The target was a DUF1871 domain-containing protein from Bacillota.

Target sequence: MKYNKIEKIINDWDPINLFPYSPPDEYRTEIEKIYNSCDKVCDKEALGRLIYKVFVDEFGDDVFKFNVNKCVEIAGLILSEDTL

Starting nanobody, numbered sequentially along the chain: QVQLVESGGGPVEAGGSLRLSCAASGRGFDFYDVAWFRQAPGKEREFLSVLRLISGRESIADSVKGRFTMSRDPAKITVYLQMNGLKPEDTAVYYCAAVFVGRKRELRLESYYNDWGQGTQVTVSS

The two are predicted to dock like this:
């Protein structure tokens, strides 16, 4: 799984609605955690739960308002064969 | 980055009330976490409260719970600290601080706030 694809999908999603007010690398911490954990996570469902956990752990459920199902959808985009 | 200016401090009698203001300037203020800290003479700076502007969620230190509350104005450029039931031990310099949408576990730590006001003195007489 490529870092640049995760970065693009997460930044395009912008789940906290931070852009354009934040620097373009504001999600670096979350992207790195997802990337570094992907070697242990191979399927869409597991990656979706990982994405959900990373964002809730970092921002809290008062700020991150998406559910696990949305995160699984995002995981599907990351795992798809479509290139950047 | 935001620039922050506190106001509303001054002398007050024990049992009285004060409302401190934190006026902000800068883009994207609605995405900031804004906190109040205080520093009494000879003591370390103490966390009092934080308002997460993106969510409206307030977190308050146990030492002032029930007496202090945060709010913001409808224009969303000023944050307030309402202080009721003031005691002589509340005498301190009060600071507002801000960070662009801080991560949850760090909101009580002064080291995570990037932008600070100059402080406003509150003096509670007995």
């Amino acid at each position: 799984m490529k870092y640049n694809k995760i970065e693009k999908i997460i930044n395009d999603w912008d789940p906290i609605n931070l852009f354009p007010y934040s620097p373009p690398d504001e999600y670096r911490t979350e992207i790195e955690k997802i990337y570094n954990s992907c070697d242990k996570v191979c399927d869409k469902e597991a990656l979706g739960r990982l994405i959900y956990k990373v964002f809730v752990d970092e921002f809290g459920d008062d700020v991150f308002k998406f559910n696990v199902n949305k995160c699984v959808e995002i995981a599907g985009l990351i795992l798809s064969e479509d290139t950047l | 980055q935001v620039q922050l200016v506190e106001s509303g401090g001054g002398p007050v009698e024990a049992g009285g009330s004060l409302r401190l203001s934190c006026a902000a300037s800068g883009r994207g203020f609605d995405f900031y976490d804004v906190a109040w800290f205080r520093q009494a003479p000879g003591k370390e700076r103490e966390f009092l409260s934080v308002l997460r502007l993106i969510s409206g969620r307030e977190s308050i230190a146990d030492s002032v719970k029930g007496r202090f509350t945060m709010s913001r104005d409808p224009a969303k450029i000023t944050v307030y600290l309402q202080m009721n039931g003031l005691k002589p031990e509340d005498t301190a310099v009060y600071y507002c601080a801000a960070v662009f949408v801080g991560r949850k576990r760090e909101l009580r730590l002064e080291s995570y706030y990037n932008d600070w006001g100059q402080g406003t003195q509150v003096t509670v007489s007995s």

All structures and outcomes here were computed, so any statement about binding is a prediction and not a measurement.

## Variant 1: positions 99 and 104

Mutating the nanobody's valine 99 to isoleucine and lysine 104 to valine, both in CDR3, gave a variant that ranked better than the starting design. Position 99 had no steady target contact before or after. Position 104 kept its backbone-to-backbone hydrogen bond with target Glu58, but its packing shifted from Gly60 to Phe59. A compact hydrophobic side chain may have suited that aromatic neighbor, although neither mutation was tested alone. This variant became the incumbent, the design to beat.

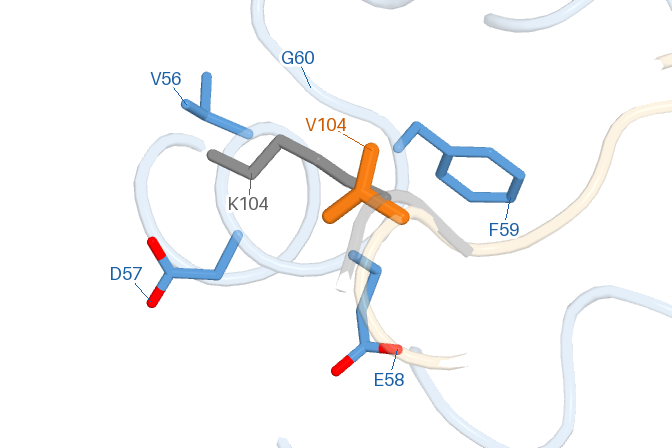
Lysine 104 to valine near target Glu58, Phe59 and Gly60, with the old side chain gray, the new one orange and target residues blue. Throughout, dashed lines are the polar contacts of just the one model drawn; only those that persist from model to model count as bonds in the text.

## Variant 2: positions 31 and 103

Phenylalanine 31 to tryptophan in CDR1, paired with arginine 103 to threonine in CDR3, was far inferior by the score. No reliable pose emerged. The binder's Phe31 had only grazed target Ile16 and Asn17. Arg103, however, had formed salt bridges with target Glu26 and Glu30, hydrogen-bonded to the Glu26 backbone and packed against Glu58 and Phe59. Short, neutral threonine seemed the likelier cause, though tryptophan could have contributed.

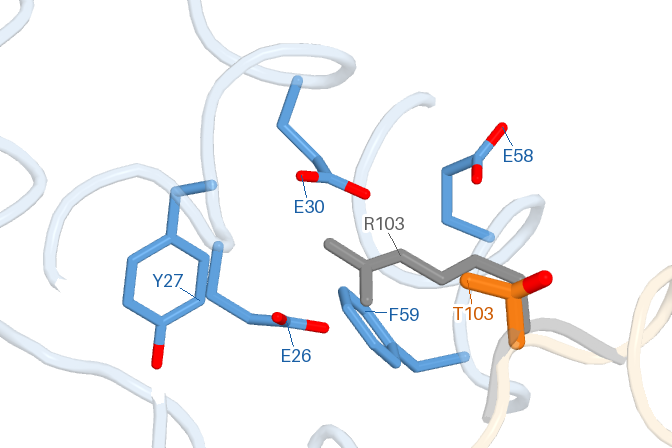
Arginine 103 to threonine beside target Glu26, Glu30, Glu58 and Phe59.

## Variant 3: position 31

On its own, phenylalanine 31 to arginine ranked better. The new side chain packed against target Asn17 and hydrogen-bonded to its backbone, probably a better use of this polar spot than a ring that could donate no hydrogen bond. Elsewhere, binder Val101 gained contact with target Ile16 and lost Phe59, while binder Ile54 and Phe100 lost packing against Val63 and Ser22, respectively. Arg31 was carried forward.

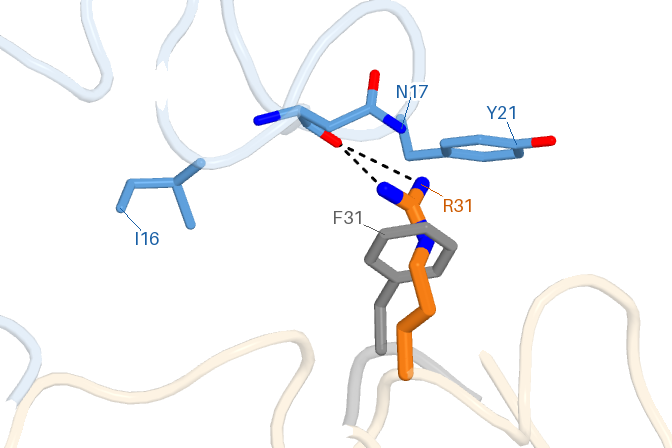
Phenylalanine 31 to arginine near target Ile16, Asn17 and Tyr21.

## Variant 4: positions 31 and 55

The combination of arginine 31 to isoleucine and serine 55 to arginine ranked far worse than the incumbent. The model could not place it with confidence. Isoleucine could not supply the side-chain hydrogen bond to target Asn17. In CDR2, the binder's small Ser55 had nestled against target Asp62 and hydrogen-bonded to it, so arginine may have been too bulky despite its complementary charge.

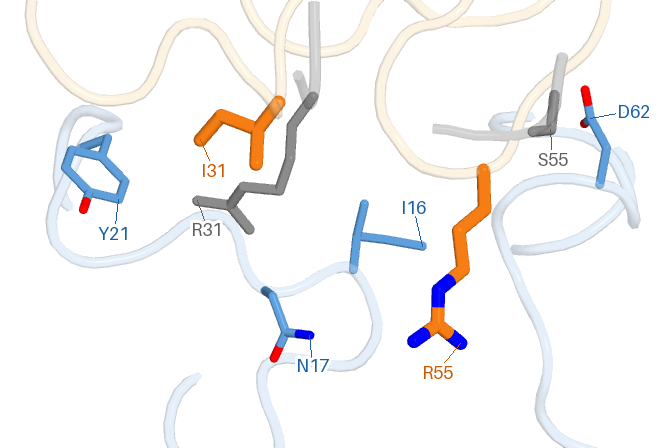
Arginine 31 to isoleucine and serine 55 to arginine, with target Asn17 and Asp62.

## Variant 5: positions 31 and 55

Changing arginine 31 to aspartate and serine 55 to glycine produced a far inferior variant by the score. Its pose was uncertain. Aspartate brought negative charge toward an acidic target and could not donate to the Asn17 backbone, while glycine lacked a hydroxyl for target Asp62. Either change might have been responsible.

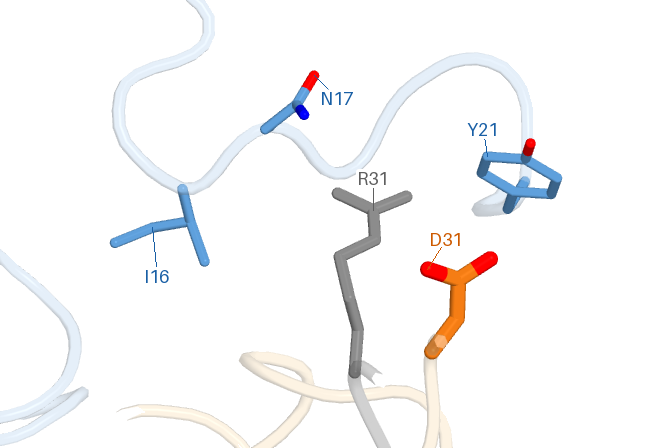
Arginine 31 to aspartate near target Ile16, Asn17 and Tyr21, overlaid on the earlier design's pose.

## Variant 6: position 57

Arginine 57 to lysine, in CDR2, ranked about level with the incumbent. Lysine still packed against target Asp62, but the salt bridges to Asp61 and Asp62 disappeared. Those bridges apparently added little, perhaps because water competed for the charges or because a nearby positive charge sufficed. Arg57 stayed.

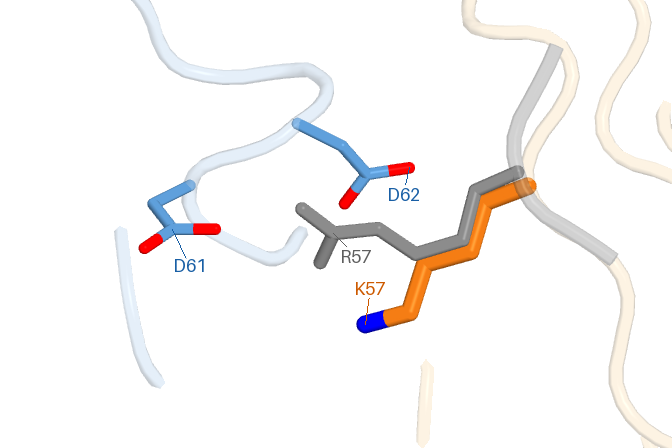
Arginine 57 to lysine beside target Asp61 and Asp62.

## Variant 7: positions 100 and 105

With phenylalanine 100 to glutamate and arginine 105 to glycine, both in CDR3, the design ranked far worse. No dependable complex was predicted. Binder Phe100 had rested against target Leu18 and Tyr21, a hydrophobic surface poorly suited to a carboxylate. Binder Arg105 had formed a salt bridge with target Glu58, though it also lay near the like-charged Lys33. Glycine removed both interactions and may have loosened the loop, but the two mutations' effects could not be separated.

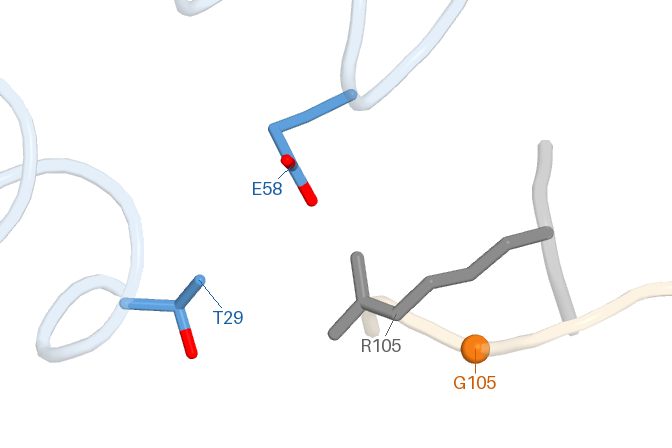
Arginine 105 to glycine near target Thr29 and Glu58, superimposed on the earlier design's pose.

## Variant 8: position 52

The single CDR2 mutation arginine 52 to leucine was far inferior by the score. It left the nanobody without a convincing pose. Arg52 had hydrogen-bonded to the backbone of target Phe59 and formed a salt bridge with Asp62, and leucine could do neither. Unlike Arg57, this arginine appeared to be an anchor, even though both paired with the same aspartate.

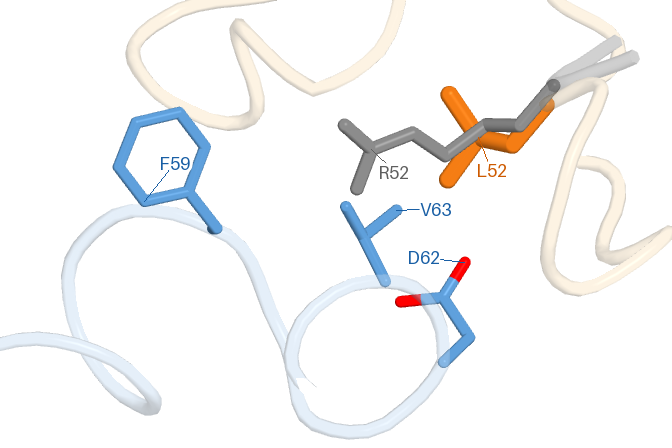
Arginine 52 to leucine near target Phe59, Asp62 and Val63, placed on the earlier design's pose.

## Variant 9: positions 27 and 101

Arginine 27 to glutamate in CDR1, together with valine 101 to isoleucine in CDR3, proved superior by the score. Binder Arg27 had merely brushed target Tyr21, and its replacement made no steady contact. Ile101 kept the packing against target Ile16 and Leu18 and also reached Phe59. Its extra carbon plausibly filled this hydrophobic patch more completely, though no variant isolated that effect. Both mutations entered the incumbent.

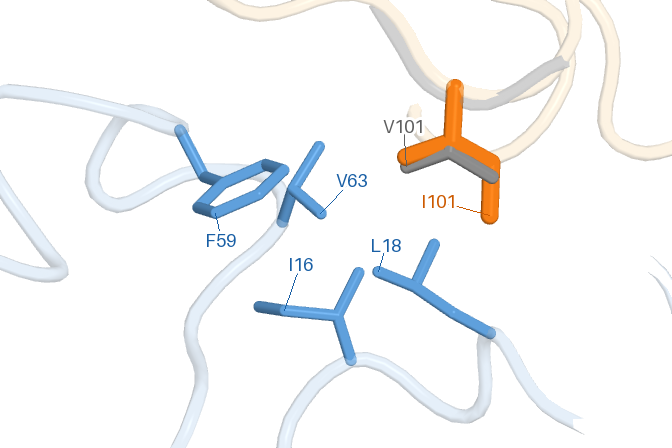
Valine 101 to isoleucine among target Ile16, Leu18, Phe59 and Val63.

## Variant 10: positions 52 and 55

Arginine 52 to leucine, now joined by serine 55 to methionine, ranked far worse than the new incumbent. The model found no trustworthy arrangement. Both side chains had made polar contacts with target Asp62, and both replacements were hydrophobic. Since Leu52 alone had already caused such a drop, the result said little about methionine.

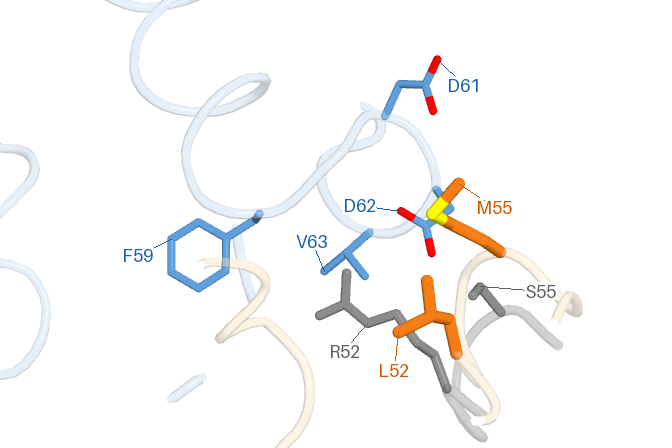
Arginine 52 to leucine and serine 55 to methionine near target Phe59 and Asp62, overlaid on the earlier design's pose.

## Variant 11: positions 101 and 103

A variant carrying isoleucine 101 to phenylalanine and arginine 103 to asparagine was far inferior by the score. It could not be positioned reliably. In the incumbent, Arg103 formed salt bridges with target Glu26, Glu30 and Glu58, which neutral asparagine could not reproduce. A rigid ring might also have crowded target Ile16, Leu18 and Phe59, but this pair could not establish that.

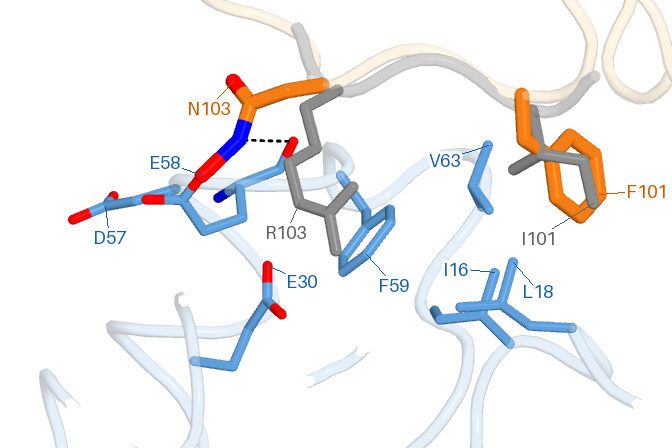
Isoleucine 101 to phenylalanine and arginine 103 to asparagine, with target Ile16, Leu18, Glu30, Glu58 and Phe59.

## Variant 12: positions 52 and 54

Mutating arginine 52 to isoleucine and isoleucine 54 to lysine left the design ranking far worse. Its placement on the target was doubtful. Binder Ile54 had made only faint contact with target Val63, whereas losing Arg52 again removed the links to the Phe59 backbone and Asp62. A positive charge two positions along evidently did not compensate.

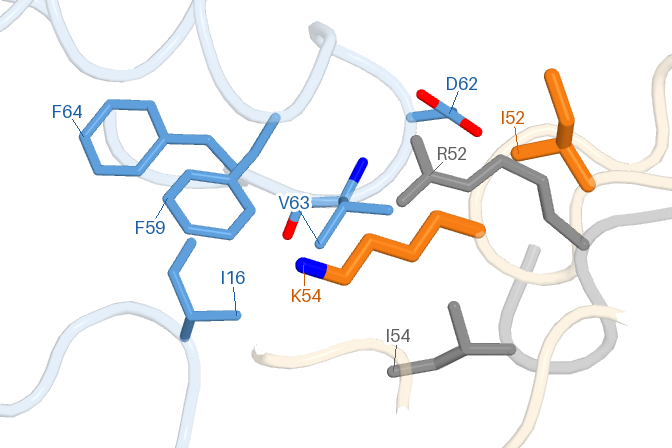
Arginine 52 to isoleucine and isoleucine 54 to lysine near target Phe59, Asp62 and Val63, superimposed on the earlier design's pose.

## Variant 13: position 103

Tested alone, arginine 103 to asparagine ranked far worse. Asn103 packed against target Glu58 but lost the salt bridges, the hydrogen bond to the Glu26 backbone and the contact with Phe59. Binder Ile101 also came away from target Ile16, Leu18 and Phe59. New packing by binder Arg31, Ile54 and Phe100, against target Tyr21, Val63 and Ser22 respectively, did not offset this. Arg103 therefore seemed to help seat the neighboring part of CDR3.

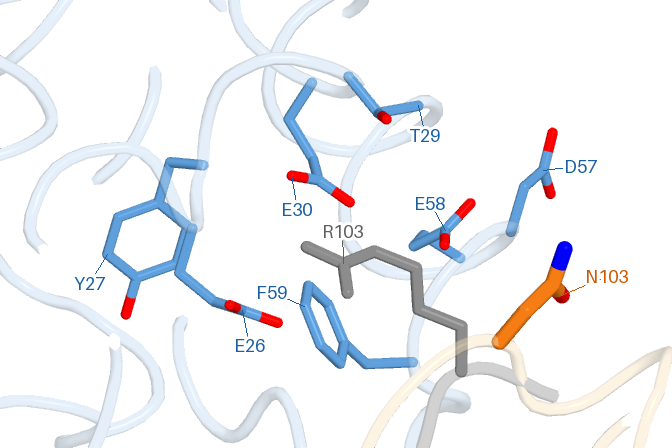
Arginine 103 to asparagine beside target Glu26, Glu30, Glu58 and Phe59.

## Variant 14: positions 101 and 103

Isoleucine 101 to methionine with arginine 103 to lysine was inferior by the score. Met101 retained target Ile16 and Leu18 but lost Phe59. Lys103 kept the salt bridge with target Glu30 and the packing against Phe59, yet no longer engaged Glu26 or Glu58. Lysine's single amino group probably could not span the acidic cluster as arginine's broad guanidinium group had, although methionine may have shared the blame.

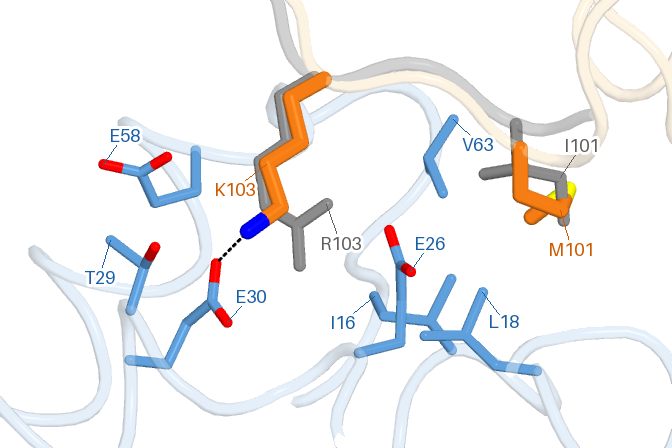
Isoleucine 101 to methionine and arginine 103 to lysine, with target Ile16, Leu18, Glu26, Glu30 and Glu58.

## Variant 15: position 103

Arginine 103 to tyrosine ranked worse than the incumbent. Tyrosine hydrogen-bonded to target Glu30 and packed against Glu30, Glu58 and Phe59, but made no salt bridges and lost Glu26. Its length and polar tip may explain why it fell less far than asparagine.

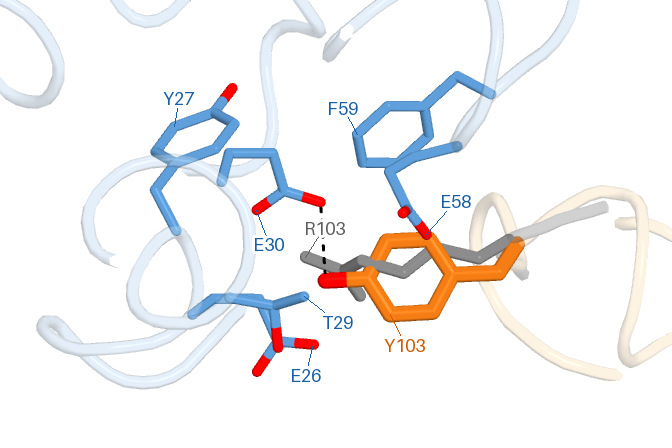
Arginine 103 to tyrosine near target Glu26, Glu30, Glu58 and Phe59.

## Variant 16: position 103

By the score, arginine 103 to leucine was far inferior. Leucine preserved packing against target Glu58 and Phe59 but made no polar contacts, and binder Arg105 also lost its salt bridge with Glu58. Packing alone appeared insufficient here. Across the substitutions at this position, the smaller losses came with side chains that still reached target Glu30.

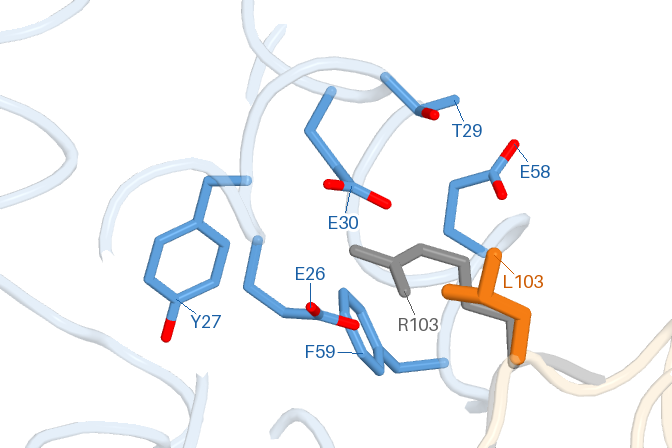
Arginine 103 to leucine next to target Glu26, Glu30, Glu58 and Phe59.

## Variant 17: positions 52 and 100

Combining arginine 52 to proline with phenylalanine 100 to serine gave a variant that ranked far worse. No credible binding mode was predicted. Proline could not replace the polar links to target Phe59 and Asp62 and may have distorted CDR2, while serine offered little surface to target Leu18 and Tyr21. Because losing Arg52 had been damaging by itself, the importance of binder Phe100 remained unresolved.

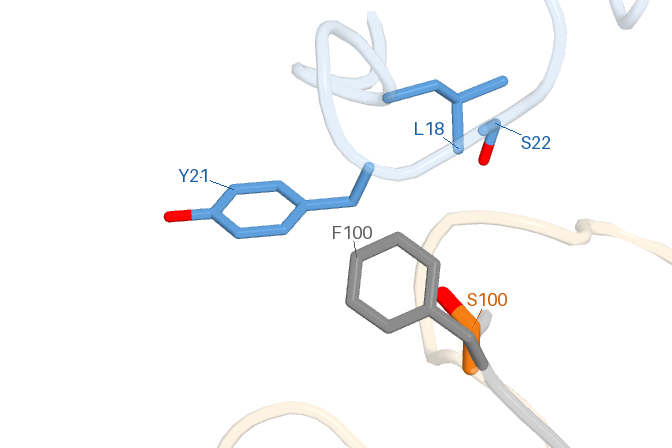
Phenylalanine 100 to serine near target Leu18, Tyr21 and Ser22, overlaid on the earlier design's pose.

## What the predictions favored

Variant 9 was the best design overall, ranking far better than the start and having a confidently predicted interface. It carried arginine 27 to glutamate, phenylalanine 31 to arginine, valine 99 to isoleucine, valine 101 to isoleucine and lysine 104 to valine.

Final sequence: QVQLVESGGGPVEAGGSLRLSCAASGEGFDRYDVAWFRQAPGKEREFLSVLRLISGRESIADSVKGRFTMSRDPAKITVYLQMNGLKPEDTAVYYCAAIFIGRVRELRLESYYNDWGQGTQVTVSS

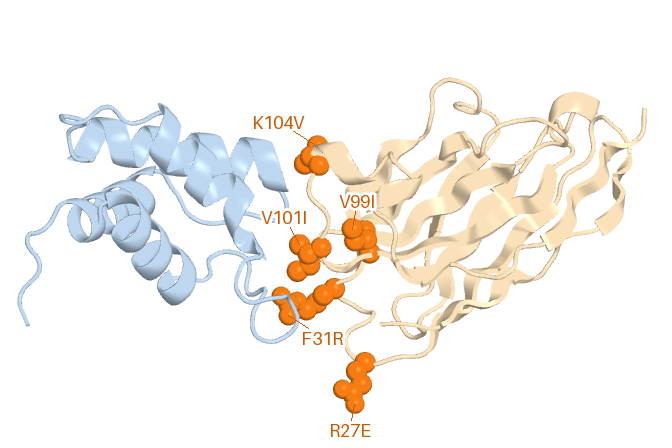
The whole final complex, with the target pale blue, the binder pale orange and side chains that differ from the start as orange spheres.

The predictions most clearly favored two arginine anchors on the binder: Arg103 among target Glu26, Glu30 and Glu58, and Arg52 against target Asp62 and the Phe59 backbone. They also preferred arginine to phenylalanine at binder position 31, where it hydrogen-bonded to the target's Asn17 backbone. Binder position 57 accepted either arginine or lysine.

On evidence from paired mutations only, they favored hydrophobic side chains from the binder's CDR3: Ile101 against target Ile16, Leu18 and Phe59, Val104 against Phe59, and Phe100 against Leu18 and Tyr21. Similar evidence supported keeping the small, polar Ser55 beside target Asp62 and Arg105 beside target Glu58. The changes to avoid above all were short or hydrophobic replacements for either anchor, since the modelled interface appeared to need long, positively charged side chains that reached both the target's acidic groups and its backbone.